Side-chain substitutions in a minibinder against a DUF721 domain-containing protein

The starting design was an 82-residue minibinder that laid two helices across a patch of helices and loops on its target, a bacterial DUF721 domain-containing protein.

Target sequence: MKKIGQIIKNKNPFGGKTVLDEKTVFYIFAKVIQEEFGKQGNANLSPDFYKNGKIFVKTESSNWANELWLNRQKIIREINKELGMEEVKEIKLSK

Starting design: SAEERQRAMDARVRKILRLFEKLINIFEDAIKGGRTDDGRILIGILSRVLKKLEKRTRDPADARRLRRLKARFQRLVRDHYQ

Backbone model:
Amino acid sequence: MKKIGQIIKNKNPFGGKTVLDEKTVFYIFAKVIQEEFGKQGNANLSPDFYKNGKIFVKTESSNWANELWLNRQKIIREINKELGMEEVKEIKLSK
Amino acid sequence: SAEERQRAMDARVRKILRLFEKLINIFEDAIKGGRTDDGRILIGILSRVLKKLEKRTRDPADARRLRRLKARFQRLVRDHYQ
């Protein structure tokens, strides 16, 4: 049984889930990364989770972290263009 | 307010319906190109989006559009993956 605090935290009309389904956002992210950086980008930049308009990306490569950071605003624009809505606001690195 | 949240929800549903149609078009393109593995990934994505839309769609016109898009999706799966 969920505690009241947990229920309140997840009161968004889409529940405790993202405004758009997380797996859909990850699919579009991967598509954009493929177009921008090719297969190497997808192999090195893994979407970890999506919350509150933020995609958290995992990478073990400092070079790919830098590539993502340098291009993050372009990638956000391309993702939102593919989604047809201003859904993603930030891309961050996860630990 | 509840009314403001419902209007925001309906507006989001309309945008997600447009995305759903775009993803179905991409799915159909994958079928035409013989890209079976891409198609299987898209079936999973489309099924999840469909479930969310079915839970949230309240406006009658949006519901009619969802029914047409759902039928198109199911037909593509039936004809090419079943």

All structures and binding changes described here were computed by a predictive model, and none was measured. On the binder's first helix, Met9, Ile16 and Leu19 covered a hydrophobic surface formed by target Phe14, Leu20, Leu83 and Met85. The second helix ran along target Asp21, Lys23, Thr24 and Tyr27.

The first trial, K15F, replaced a first-helix lysine that rested on target Met85. The variant seemed, in the prediction, to bind far less strongly than the start. It could not be placed reliably, so the cause remained unclear.

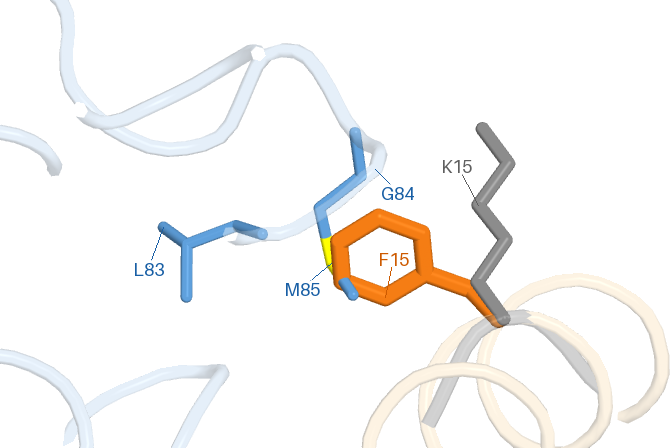
K15F overlaid on the earlier pose, with the old side chain gray, the new one orange, and target Leu83, Gly84 and Met85 blue. Only one of the repeated predictions is pictured each time, with dashes for its possible hydrogen bonds; some don't hold up in repeat predictions, and the text doesn't count them.

Next came K52H, at a second-helix lysine lying against target Asp21. It made little difference to predicted binding. The histidine only grazed target Thr18 and Val19, suggesting that the lysine's contact had contributed little.

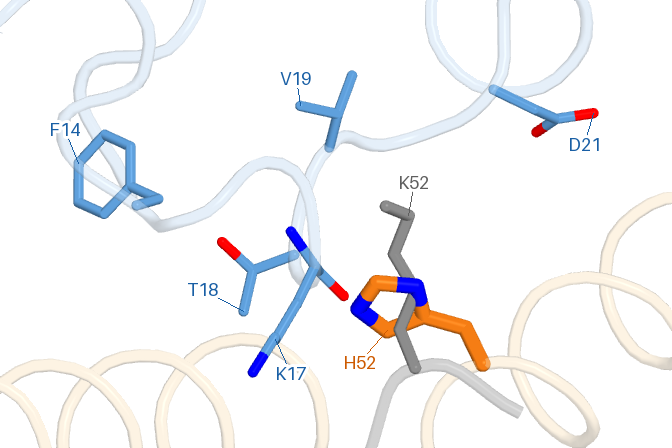
K52H near target Thr18, Val19 and Asp21.

I16L, I45L and V49A were tried together. Binder Ile16 had touched target Phe14, Leu20 and Met85, Ile45 had met target Lys23, Thr24 and Tyr27, and Val49 had also met Thr24. By the model's reckoning, the variant was a far weaker binder than the start. No dependable pose emerged, and no single substitution could be blamed.

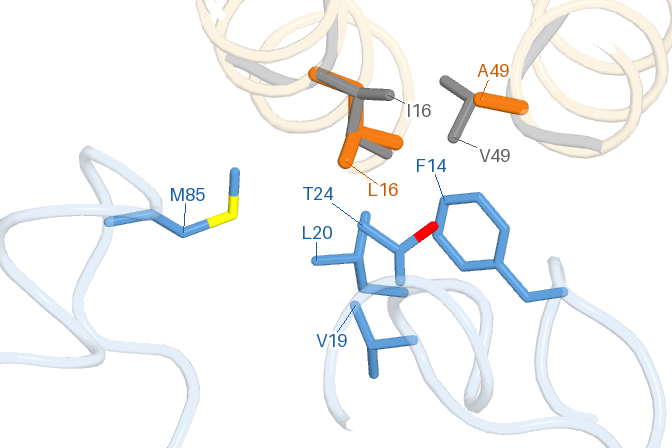
I16L and V49A overlaid on the earlier pose, near target Phe14, Leu20, Thr24 and Met85.

I26D put an acid in place of a first-helix isoleucine that hardly reached target Tyr27 and Lys31. The modelled complex bound far more tightly than the start, and this became the best design so far. Asp26 formed a hydrogen bond with that tyrosine and a salt bridge with that lysine. These polar pairings probably outweighed the packing lost at binder Ile41 and Lys52.

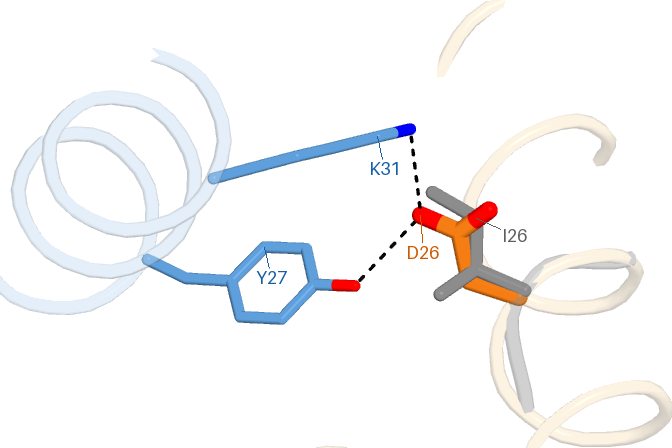
I26D beside target Tyr27 and Lys31.

With Asp26 carried forward, V49H changed a second-helix valine that now only brushed target Thr24. The computed outcome was flat for binding, and the valine stayed. The histidine lay against target Leu20 and hydrogen-bonded to Thr24, gains perhaps offset by the cost of burying a polar ring.

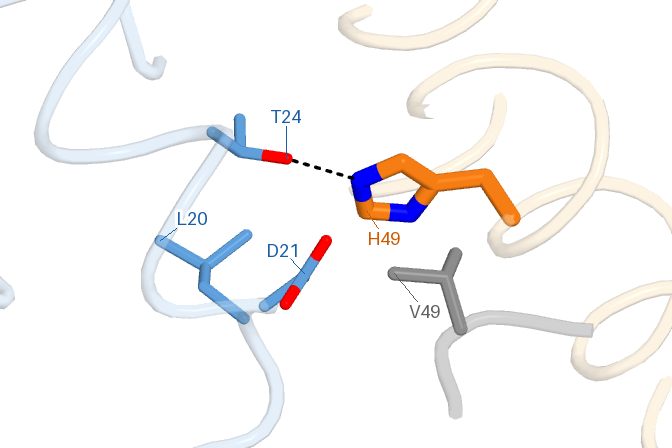
V49H near target Leu20, Asp21 and Thr24.

The next trial combined L19F, D26M and I45A. Binder Leu19 had touched target Leu20 and Leu83, Asp26 had held its polar partners, and Ile45 had met target Thr24 and Tyr27. The variant appeared in the model to bind less strongly than the best design so far. In a shifted pose, Phe19 also reached target Thr24, Ile28 and Met85, but Met26 offered only packing and Ala45 lost target Tyr27. Those losses may have outweighed the ring's wider reach.

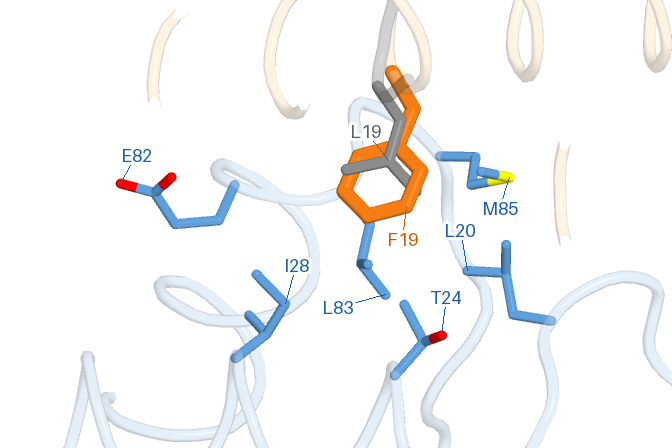
L19F among target Leu20, Thr24, Ile28, Leu83 and Met85.

Then came R48D, reversing the charge of a second-helix arginine that formed a salt bridge with target Asp21 and leaned on Lys23. It left predicted binding about the same and was not kept. The aspartate paired with target Lys23 but sat near the negative Asp21, so attraction and repulsion plausibly balanced.

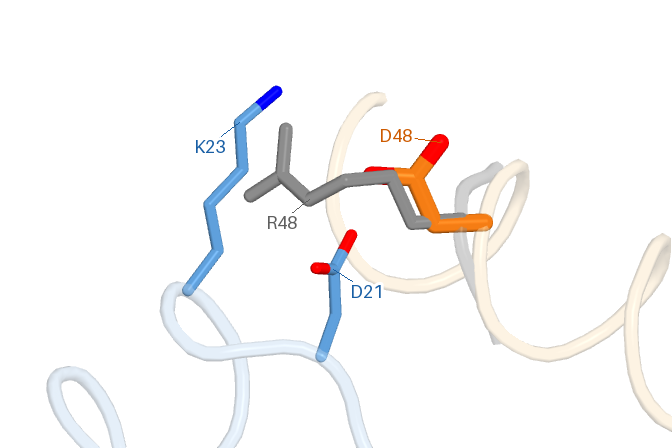
R48D beside target Asp21 and Lys23.

I45A was then tried alone, shortening the isoleucine that lay on target Thr24 and Tyr27. The model judged this a far weaker binder than the best design so far. Alanine reached only the threonine and the pose moved, suggesting that this position needed more bulk to seat the second helix.

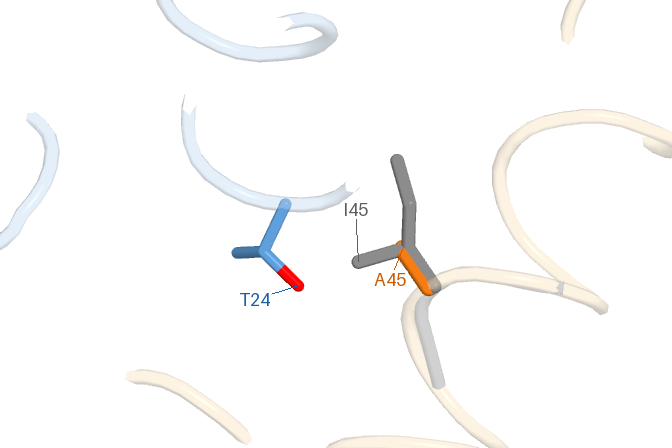
I45A beside target Thr24.

L42F enlarged a second-helix leucine resting against target Tyr27. The complex was predicted to bind far less tightly than the best design so far. Phenylalanine still met the tyrosine, but the binder shifted, possibly because the rigid ring did not fit the leucine's space.

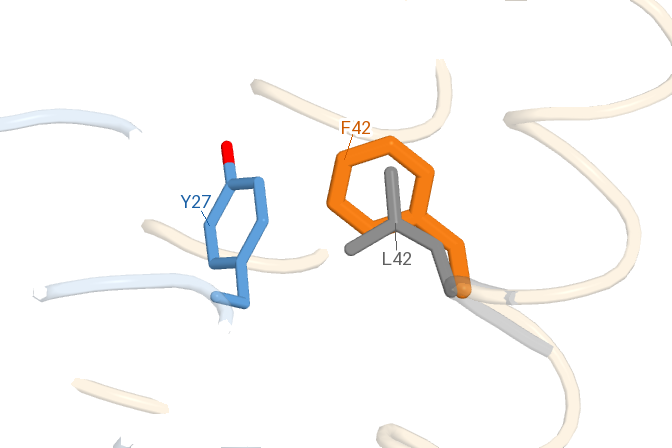
L42F beside target Tyr27.

R56L replaced a second-helix arginine touching target Val19. The computed effect on binding was neutral, so the arginine stayed. Leucine settled on target Phe14 instead, apparently trading one loop contact for another of similar worth.

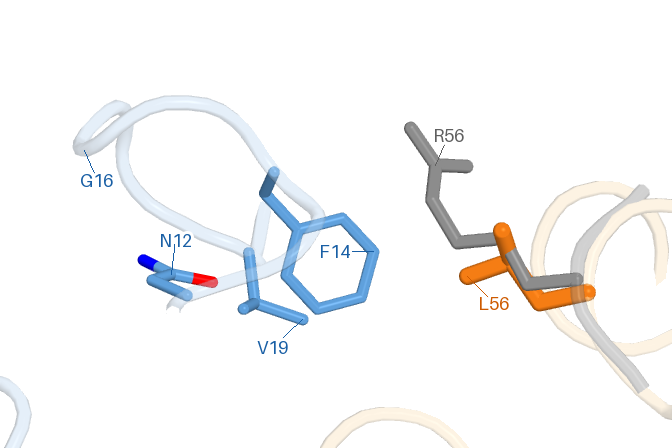
R56L near target Phe14 and Val19.

L23M altered a first-helix leucine that lay against target Tyr27. The modelled variant seemed to bind about as strongly as the best design so far and was set aside. Methionine kept the tyrosine and added target Thr24, suggesting that either hydrophobic side chain could serve.

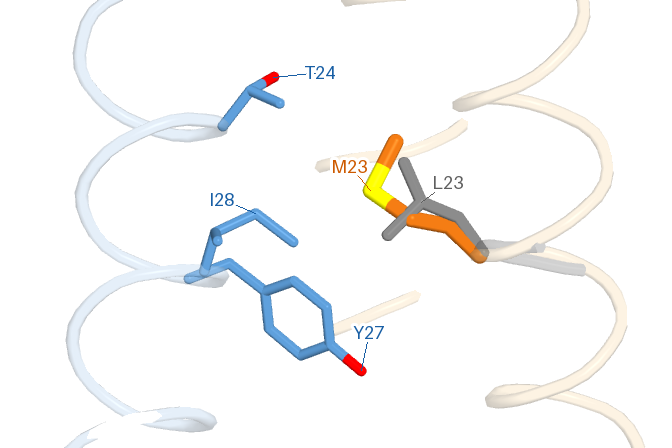
L23M near target Thr24, Tyr27 and Ile28.

R12S, I16P and L42V came next. Binder Arg12 had touched target Lys17, Ile16 had met target Val19, Leu20 and Met85, and Leu42 had rested on target Tyr27. Together the substitutions badly hurt predicted binding, leaving no trustworthy pose. Proline lacks the backbone hydrogen that a helix relies on, making it a plausible but unproven cause.

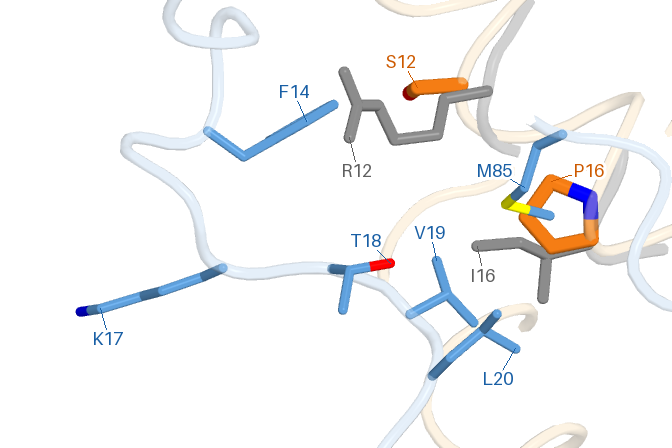
I16P and R12S near target Lys17, Val19, Leu20 and Met85.

Another trial joined L19V, L42M and R48Y. Binder Leu19 had contacted target Leu20 and Leu83, Leu42 target Tyr27, and Arg48 target Asp21 and Lys23. By the model's estimate, this was a much weaker binder than the best design so far. Its placement was too uncertain for contacts to explain the loss.

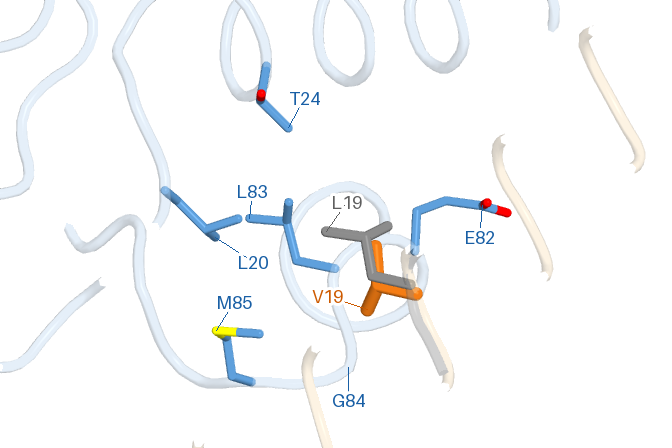
L19V overlaid on the earlier pose, near target Leu20, Leu83 and Met85.

K15W, K22R and K52W replaced lysines that met target Met85, the Glu82 backbone and Val19, respectively. The predicted complex held far less tightly than the best design so far. Trp15 touched target Gly84, Arg22 added a salt bridge to target Glu82, and Trp52 hydrogen-bonded to the backbone of target Thr18. However, binder Ile16 and Leu19 lost hydrophobic contacts, so the bulkier residues may have disturbed the central packing.

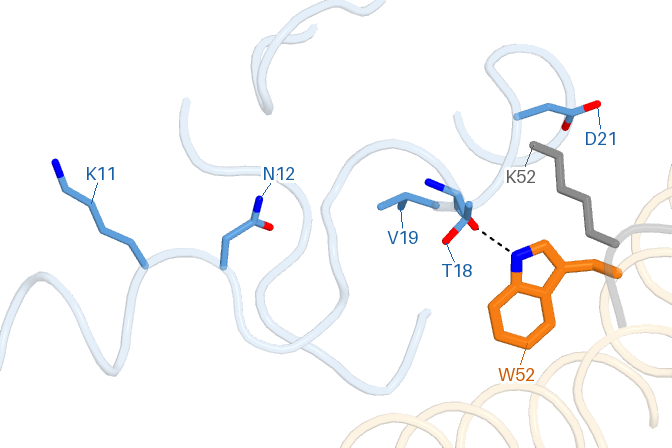
K52W near target Thr18, Val19 and Asp21.

I16Q placed a polar amide where isoleucine had met target Val19, Leu20 and Met85. Against the best design so far, the computed outcome was strongly negative for binding. Glutamine lost the leucine contact, and binder Lys22 lost its hydrogen bond. This greasy patch probably offered the amide little in return for shedding its water.

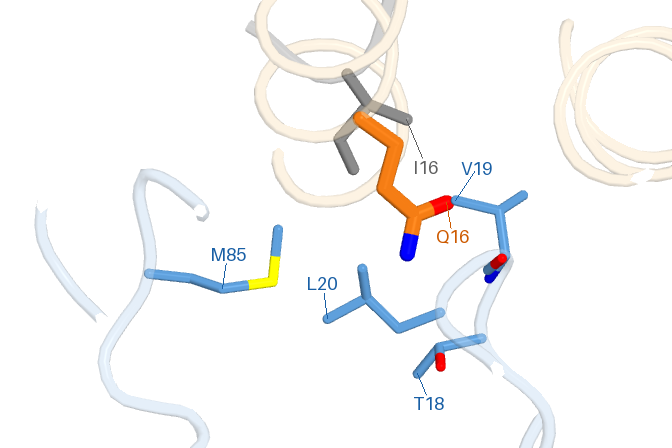
I16Q among target Val19, Leu20 and Met85.

K22Y replaced the first-helix lysine that hydrogen-bonded to the backbone of target Glu82. In the prediction, the variant appeared to bind less strongly than the best design so far. Tyrosine hydrogen-bonded to target Lys31 and Glu82, so the contacts did not readily explain the decline.

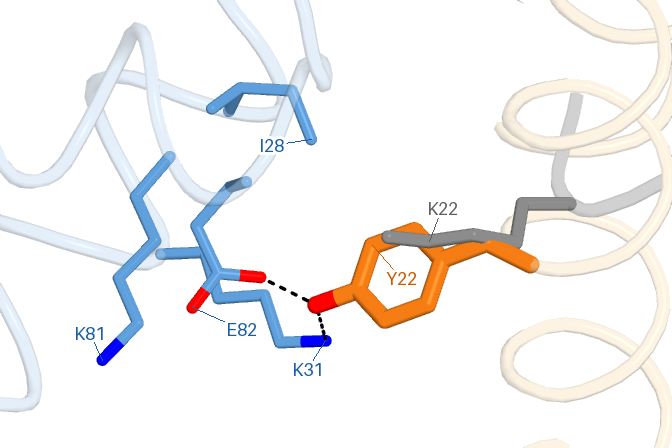
K22Y near target Lys31 and Glu82.

Next was R12M, at the first-helix arginine lying against target Lys17. It helped predicted binding and joined Asp26 in the best design so far. Methionine nestled against target Pro13, Phe14 and Val19, and binder Ala8 and Met9 also gained contacts on that loop, although some packing was lost elsewhere. An uncharged, flexible side chain likely suited this nonpolar surface better.

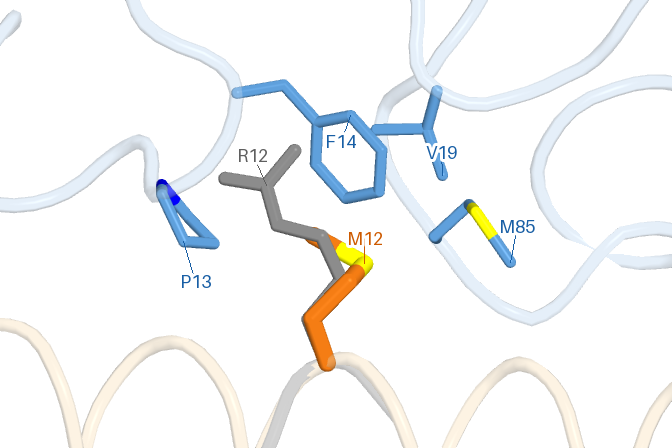
R12M near target Pro13, Phe14 and Val19.

On that background, R48E changed the arginine that paired with target Asp21 while lying against the positive Lys23. The model rated it about as good a binder as the best design so far, and it was not kept. Glutamate lost the salt bridge and sat near the like-charged target Asp21, suggesting that the bridge had little net value.

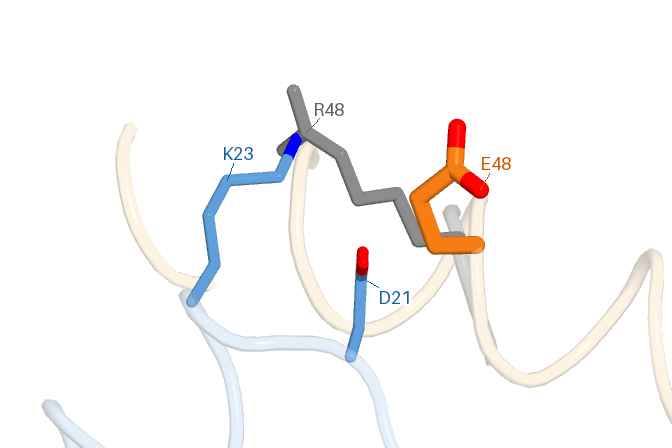
R48E beside target Asp21 and Lys23.

I45V, R48G and R56H were combined on the second helix. Binder Ile45 had touched target Lys23, Thr24 and Tyr27, Arg48 target Asp21 and Lys23, and Arg56, by now, target Phe14. The computed outcome was positive for binding relative to the best design so far, and all three were kept. Val45 retained target Lys23 and Thr24, Gly48 scarcely reached target Asp21, and His56 stayed on target Phe14. Less positive charge near target Lys23 might have helped, but acids at position 48 had brought no gain, so the cause remained unresolved.

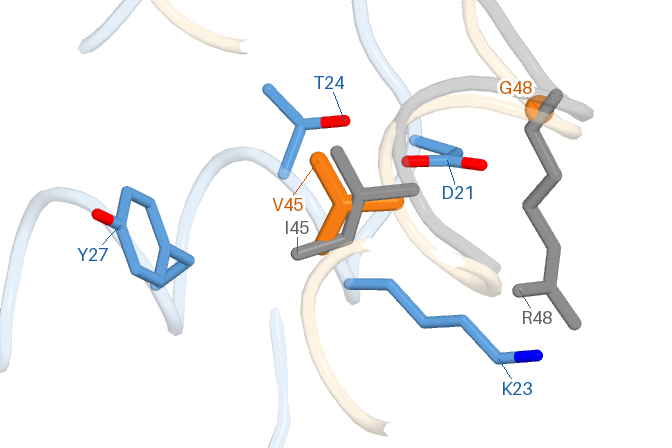
I45V and R48G near target Asp21, Lys23, Thr24 and Tyr27.

The best design overall carried R12M, I26D, I45V, R48G and R56H. It had a confidently modelled interface and was predicted to bind far better than the start.

Final design: SAEERQRAMDAMVRKILRLFEKLINDFEDAIKGGRTDDGRILIGVLSGVLKKLEKHTRDPADARRLRRLKARFQRLVRDHYQ

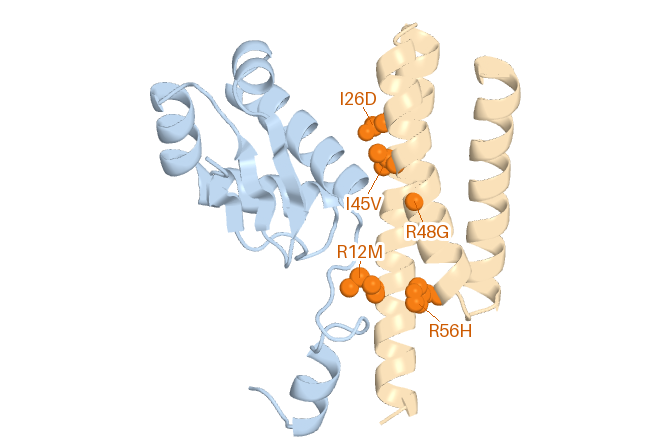
The final complex, with the target pale blue, the binder pale orange, and side chains that differ from the start as orange spheres.

For this target, the predictions favored a hydrophobic center with well-matched polar groups at its edge. The clearest preferences were aspartate at binder position 26, facing target Tyr27 and Lys31, and methionine at 12, joining Met9 on the target's Pro13 to Val19 loop. Binder Ile16 and Leu19 covered target Val19, Leu20 and Leu83, while Leu23 and Leu42 met target Tyr27. The best-ranked designs also kept isoleucine or valine at 45 and lysines at 15 and 22. Binder positions 23, 48, 49, 52 and 56 tolerated the single substitutions tried. The predictions argued against glutamine at 16, alanine at 45, and the aromatic residues tried at 15, 22 and 42, and added contacts alone were a poor guide to stronger predicted binding.